Interviewer: What is the target, and where does the antibody meet it?

Designer: It is a retrotransposon gag domain-containing protein from Araneoidea spiders, possibly just one domain. The site is mostly helical, with adjoining loops, and mixes hydrophobic and polar side chains.

Interviewer: The target sequence is: MEIFNPPGVMNFSSGNVAESWKRWLQKFNNFLILSEKYRKPDATKIAMLLNFLGDEGVSIYKTFKFQENSETFPSVITKFEEYCILCKNVVFERFKFFSCSQQEGQSVDVYLTQLKTLAASCEFGDQEESLIRDRVVLGVHNRTL

The starting antibody Fv is: VH: QVQLVQSGAEVKKPGSSVKVSCKASGGNFSRSSFSWVRQAPGQGLEWMGWINVYYNYLNYAQKFQGRVIITADESSNTAYMELNSLKSEDTAVYYCAKLRDSDKKPYATLEPRALDIWGQGTMVTVSS VL: DIVLTQTPLSLPVSLGDQASISCRSSQSLLDSDGDSRLHWYLQKPGQSPKLLIYKASNRASGVPDRFSGSGSGTDFTLKISRVEAEDLGVYFCSQDHNNVATTFGAGTKLELK

Here is the predicted structure of the unmutated complex.
Amino acid sequence: MEIFNPPGVMNFSSGNVAESWKRWLQKFNNFLILSEKYRKPDATKIAMLLNFLGDEGVSIYKTFKFQENSETFPSVITKFEEYCILCKNVVFERFKFFSCSQQEGQSVDVYLTQLKTLAASCEFGDQEESLIRDRVVLGVHNRTL
Amino acid sequence: QVQLVQSGAEVKKPGSSVKVSCKASGGNFSRSSFSWVRQAPGQGLEWMGWINVYYNYLNYAQKFQGRVIITADESSNTAYMELNSLKSEDTAVYYCAKLRDSDKKPYATLEPRALDIWGQGTMVTVSS
Amino acid sequence: DIVLTQTPLSLPVSLGDQASISCRSSQSLLDSDGDSRLHWYLQKPGQSPKLLIYKASNRASGVPDRFSGSGSGTDFTLKISRVEAEDLGVYFCSQDHNNVATTFGAGTKLELK
Repeated sequence: MEIFNPPGVMNFSSGNVAESWKRWLQKFNNFLILSEKYRKPDATKIAMLLNFLGDEGVSIYKTFKFQENSETFPSVITKFEEYCILCKNVVFERFKFFSCSQQEGQSVDVYLTQLKTLAASCEFGDQEESLIRDRVVLGVHNRTL
Repeated sequence: QVQLVQSGAEVKKPGSSVKVSCKASGGNFSRSSFSWVRQAPGQGLEWMGWINVYYNYLNYAQKFQGRVIITADESSNTAYMELNSLKSEDTAVYYCAKLRDSDKKPYATLEPRALDIWGQGTMVTVSS
Repeated sequence: DIVLTQTPLSLPVSLGDQASISCRSSQSLLDSDGDSRLHWYLQKPGQSPKLLIYKASNRASGVPDRFSGSGSGTDFTLKISRVEAEDLGVYFCSQDHNNVATTFGAGTKLELK
């Protein structure tokens, strides 16, 4: 009995999540072709997808919203693609936020405004205000020198 | 501009197979999707299946399940359709068509779209 | 499968006439984005099909404005405000709503009286 290689681990926290998703999904679809599972009903293909994605993938899947009777394999894949694109954007915006320090000569008020602008794209949720406060404290140039 | 050029006409015997090629020039083949549609003489259009090249995702019409194999070769920018166990009722012109690019989604969505660019067609005649 | 019924199957016209072609779907073609996933193609004699209208009402690139599409859900219309000789041929509607099967209408032949 021939054993087909399943897709490996999908890392939703990688530096380029969208590229990781592309490569992973190509392997998954090749597995469906080689195992002759591509003909299965969408519900079965979705279950196989989630089984290979594991706990992290299932957790992400549970956040998806579908209209009545609109959950298909293509629509689930589209939701994961959208998630991976959004995650790439959020990670980059958070990198900009946490890398942002007060510049020489910049007032604290200008620095704070800059941090609030960056934070708007970071999806910090309930923690947004506290993270801005923490970043101000850590990023202010100490001039008590 | 995208252009699709298909392989030449073929005459086949019942029980044999045919593989039609569809070479794309212009555009971005690796981010493209292609459908195959056939038209028997004097008849309407019949969808056979489609491939998303970016994710290597396939969807076949139920009528052709088990007889059709759709593939893409990124190195030659060529899509293929192979139809097995040919019958006389498979005599038709076979078209490849590129799906419209998405306006709103990531470049490589798996949702089907209208068929924007069509190849010239390939006549396949199945006779004994 | 979703069935598309086109009427009429043959539409004789004179040049300059207004023409109207109907496509009815057995199920709603409205997707979650509010788009109706119905498309119109023209196949001129001896040629490949050409996309005219996508998502019920959007003209494809290079399509003259005398072509218009309307309708939503299950009932759709393609209208030609003034028929020209280059408009003669067979018009097909098509749907891809459920992501499982694309289907075509049987076609409407637009021909001279």

How should we read the results?

Designer: Every structure and binding outcome here is a prediction, with no measurement behind it. HC and LC mark the antibody's heavy and light chains, each numbered sequentially. Each mutant is built on and compared with the baseline, the best design so far.

Interviewer: What happens with Y to E at HC position 55 and N to Y at LC position 99?

Designer: Computed binding drops sharply. HC Y55, in CDR-H2, lies against target W21, K22, L25 and E81, with a hydrogen bond to E81 and a backbone one to N29. LC N99 touches target P74. The mutant cannot be placed reliably, but glutamate plausibly sacrifices aromatic packing and repels E81.

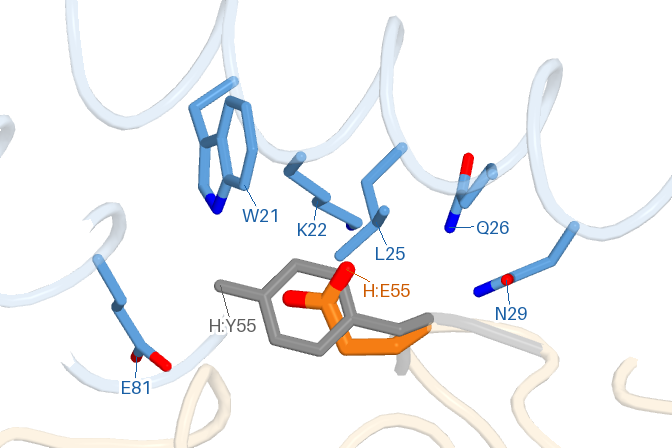
Y to E at HC position 55 is overlaid on the baseline pose near target W21, L25 and E81, with the old side chain gray, the new orange and target residues blue. Only one of the repeated predictions is pictured each time, with dashes for its possible hydrogen bonds; some don't hold up in repeat predictions, and the text doesn't count them.

Interviewer: And Y to S at HC position 57 with P to Y at HC position 106?

Designer: This mutant underperforms in silico, with an uncertain pose. HC Y57 ordinarily rests on target N29 and F73, and HC P106, in CDR-H3, on target E81 and I85. Serine may be too short, or losing proline may loosen the loop.

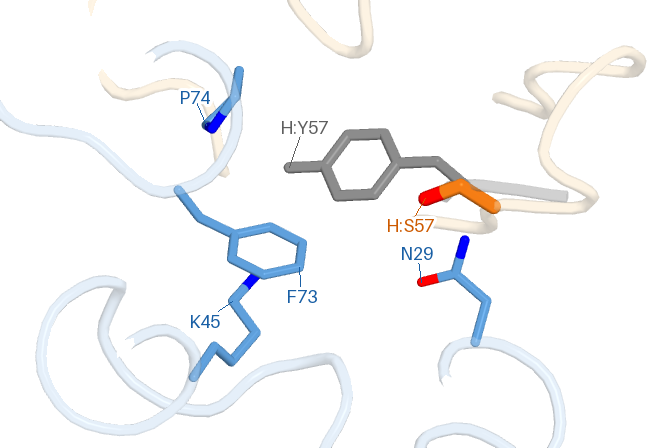
Y to S at HC position 57 appears with target N29, K45 and F73.

Interviewer: What about Y to E at HC position 57 with N to T at LC position 98?

Designer: It underperforms badly in silico, and its contacts are unresolved. LC N98 only grazes target T72, so I suspect the greater cost is trading a ring for a charge beside target F73.

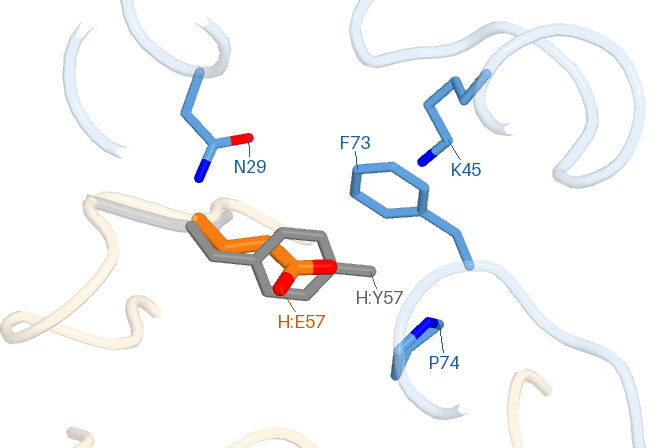
Y to E at HC position 57 is shown beside target K45 and F73.

Interviewer: How about Y to F at HC position 55 with T to Y at HC position 109?

Designer: Computed binding falls steeply, leaving no dependable pose. Phenylalanine keeps the ring but lacks the hydroxyl to bond with target E81. HC T109 only brushes that glutamate, though a bulky tyrosine could crowd it.

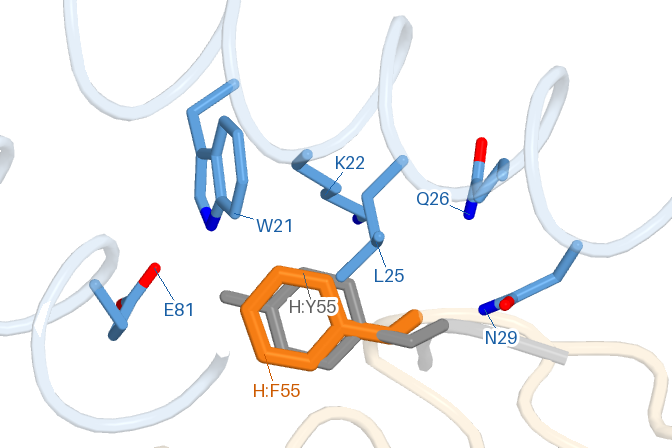
Y to F at HC position 55 appears among target W21, L25 and E81.

Interviewer: And Y to F at both HC positions 55 and 57?

Designer: Computed binding goes far down. The baseline rings meet target L25 and F73, respectively, and only their hydroxyls are removed. No trustworthy pose emerges, but at least one hydroxyl appears important.

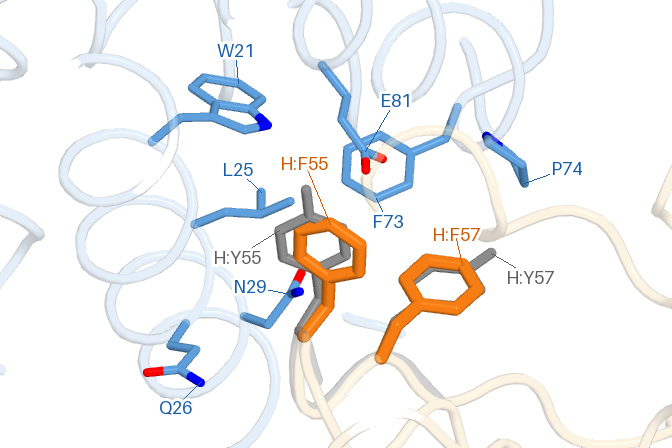
Y to F at HC positions 55 and 57 is overlaid on the baseline pose near target N29, F73 and E81.

Interviewer: What comes of Y to L at HC position 107 and P to L at HC position 112?

Designer: The mutant outperforms in silico and becomes the baseline. HC Y107 scarcely reaches target E81, whereas leucine settles against E81 and I85, perhaps fitting that helix better. HC P106 loses target I85, and HC L58 gains target Y38. HC position 112 makes no lasting contact either way, but could contribute through loop shape.

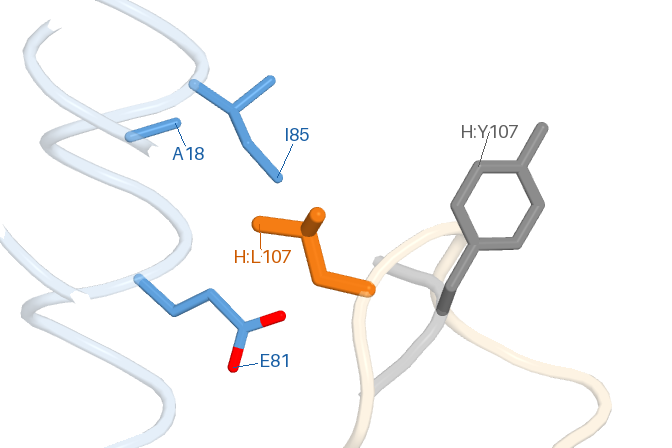
Y to L at HC position 107 is shown with target E81 and I85.

Interviewer: What about N to L at HC position 56 and S to Y at HC position 102?

Designer: Computed binding goes up, and both substitutions join the baseline. HC position 56 exchanges a hydrogen bond to target N30 for packing against target Q26, possibly a good trade because water competes for exposed hydrogen bonds. HC Y55 gains a hydrogen bond to target W21, while HC L58 loses target Y38. Neither residue at HC position 102 holds a target contact, so its share is unclear.

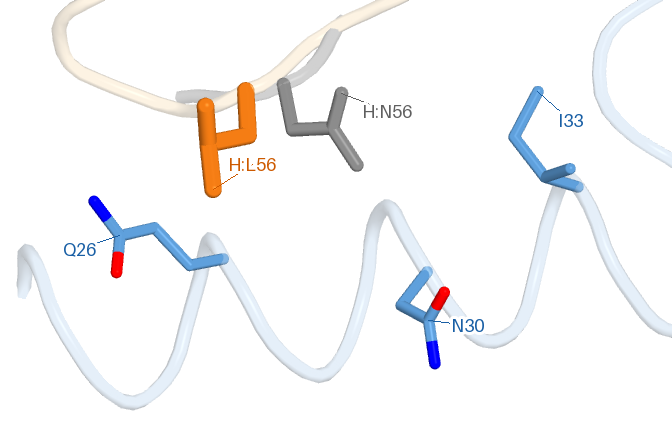
N to L at HC position 56 appears beside target Q26 and N30.

Interviewer: And Y to K at HC position 54 with N to E at LC position 99?

Designer: This pair underperforms severely in silico. HC Y54 leans on target K22 and has a backbone hydrogen bond to Q26, while LC N99 now just skims target P74. Lysine might repel K22, although the mutant's placement is unsettled.

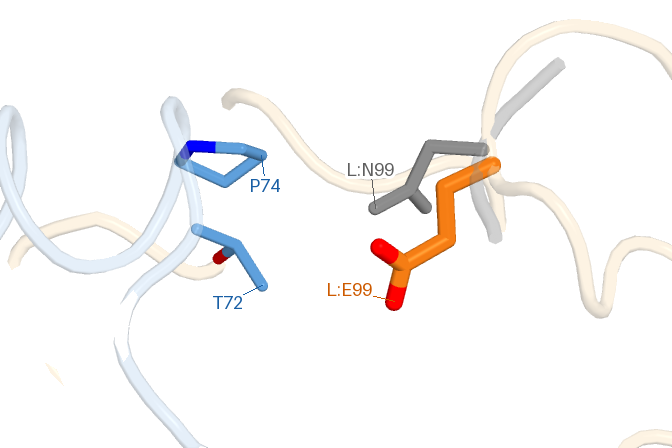
N to E at LC position 99 is overlaid on the baseline pose near target T72 and P74.

Interviewer: How does L to N at HC position 56 fare with Y to F at HC position 57?

Designer: Computed binding plunges, and no reliable pose remains. The reversion removes the leucine lying against target Q26. HC Y57 now hydrogen-bonds to target K45, which phenylalanine's side chain cannot do. Both losses may matter.

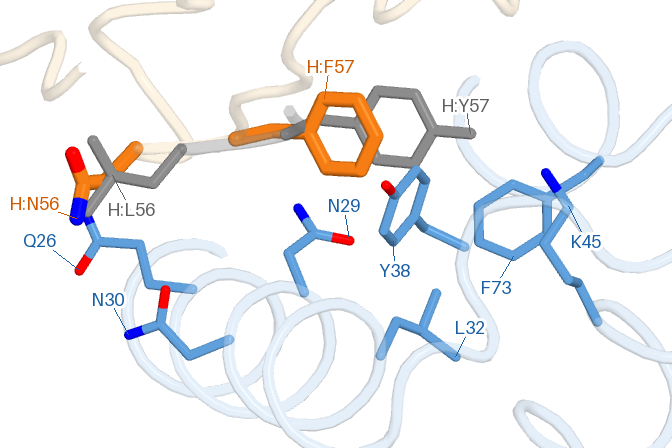
L to N at HC position 56 and Y to F at 57 appear with target Q26, K45 and F73.

Interviewer: What about L to I at HC position 58 and N to V at HC position 59?

Designer: Computed binding rises, making this the baseline. Isoleucine keeps the contact with target I33. HC N59 only grazes target Y38 and R39, whereas valine packs against Y38, suggesting that this ring suits a nonpolar neighbor. HC Q62 picks up packing with target R39 and HC L107 with target E81, while HC P106 leaves target T78. Neither substitution can take sole credit.

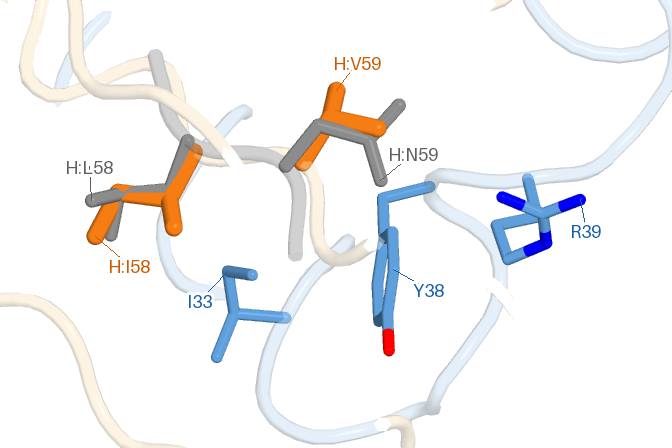
L to I at HC position 58 and N to V at 59 appear with target I33, Y38 and R39.

Interviewer: And Y to F at HC position 55 with A to G at HC position 108?

Designer: It underperforms by a wide margin in silico, without a clear pose. Again the hydroxyl that can bond to target E81 is gone. HC A108 hardly touches that residue, but glycine could make CDR-H3 too flexible.

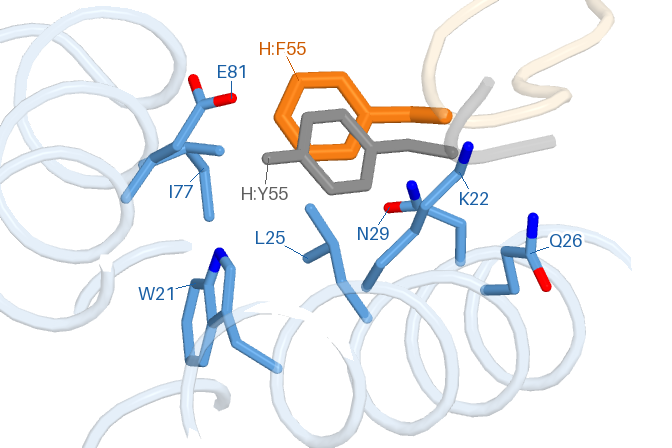
Y to F at HC position 55 is shown near target W21, I77 and E81.

Interviewer: What does Y to Q at HC position 55 do alongside I to V at HC position 58?

Designer: Computed binding goes down heavily. The new contacts are uncertain, but glutamine, though able to hydrogen-bond, probably cannot replace a ring against target W21, K22, L25 and I77. Valine also offers target I33 less surface.

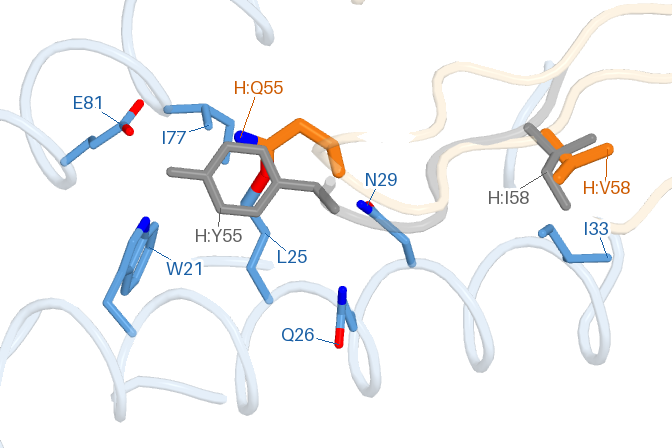
Y to Q at HC position 55 and I to V at 58 appear with target W21, I33 and E81.

Interviewer: And Y to S at HC position 55, again with I to V at HC position 58?

Designer: There is a large fall in computed binding, with no credible placement. Serine has a hydroxyl but presumably neither reaches target E81 nor fills the space beside W21. The shorter valine facing target I33 may add to the loss.

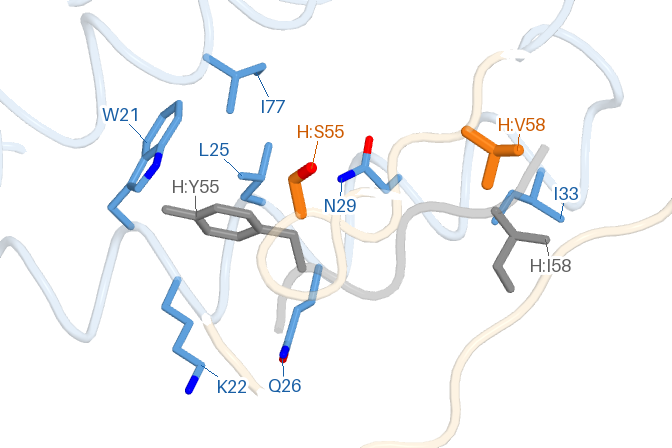
Y to S at HC position 55 and I to V at 58 appear with target W21, L25 and I33.

Interviewer: What about L to Y at HC position 56 with E to F at HC position 111?

Designer: The mutant strongly underperforms in silico. HC L56 sits against target Q26, and HC E111 against target P74. Aromatic rings may be too bulky there, but without a dependable pose the contacts cannot settle it.

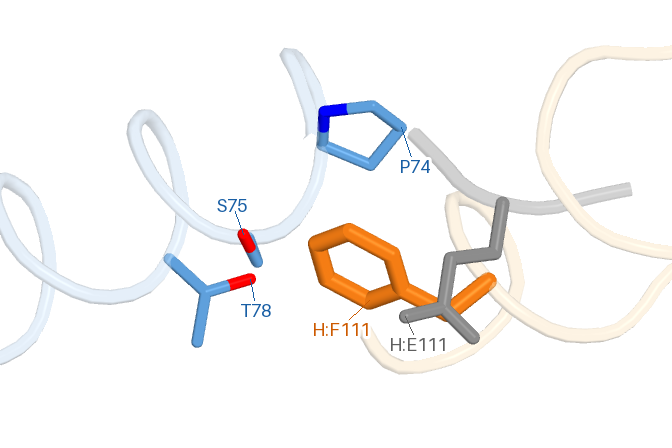
E to F at HC position 111 is overlaid on the baseline pose near target P74, S75 and T78.

Interviewer: Which design comes out best?

Designer: The one carrying HC L56, I58, V59, Y102, L107 and L112, with LC unchanged. It far outperforms the start in silico, and its interface is confidently predicted.

Its sequence is: VH: QVQLVQSGAEVKKPGSSVKVSCKASGGNFSRSSFSWVRQAPGQGLEWMGWINVYYLYIVYAQKFQGRVIITADESSNTAYMELNSLKSEDTAVYYCAKLRDYDKKPLATLELRALDIWGQGTMVTVSS VL: DIVLTQTPLSLPVSLGDQASISCRSSQSLLDSDGDSRLHWYLQKPGQSPKLLIYKASNRASGVPDRFSGSGSGTDFTLKISRVEAEDLGVYFCSQDHNNVATTFGAGTKLELK

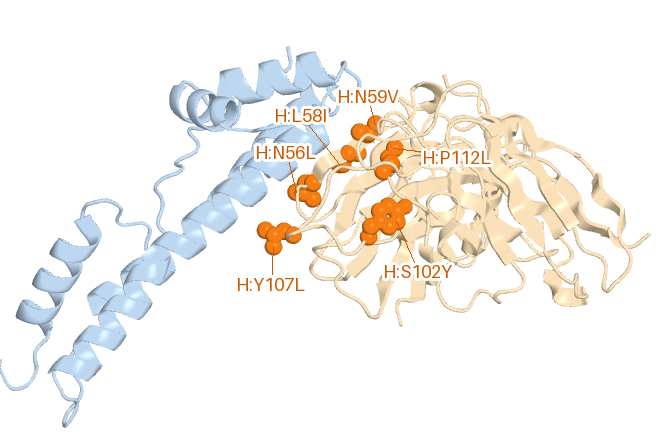
The whole final complex shows the target in pale blue, the binder in pale orange and side chains differing from the start as orange spheres.

Interviewer: So what does this target want from a binder?

Designer: The predictions favor an interface centered on CDR-H2 tyrosines. HC Y55 covers target W21, K22, L25 and I77 while bonding to E81. HC Y57 meets target N29 and F73 while bonding to K45, and HC Y54 rests on target K22.

Around them, the predictions favor aliphatic side chains: HC L56 against target Q26, HC I58 against I33, HC V59 against Y38, HC L107 against E81, and HC L110 against F73, P74 and I77. Framework HC Y60, Q62 and Q65 add packing and hydrogen bonds at target Y38 and R39.

They argue against replacing those CDR-H2 tyrosines, even with phenylalanine at HC 55 or 57, and against adding rings at HC 56 and 111 together. Because the substitutions come in pairs, each single-position preference remains an inference.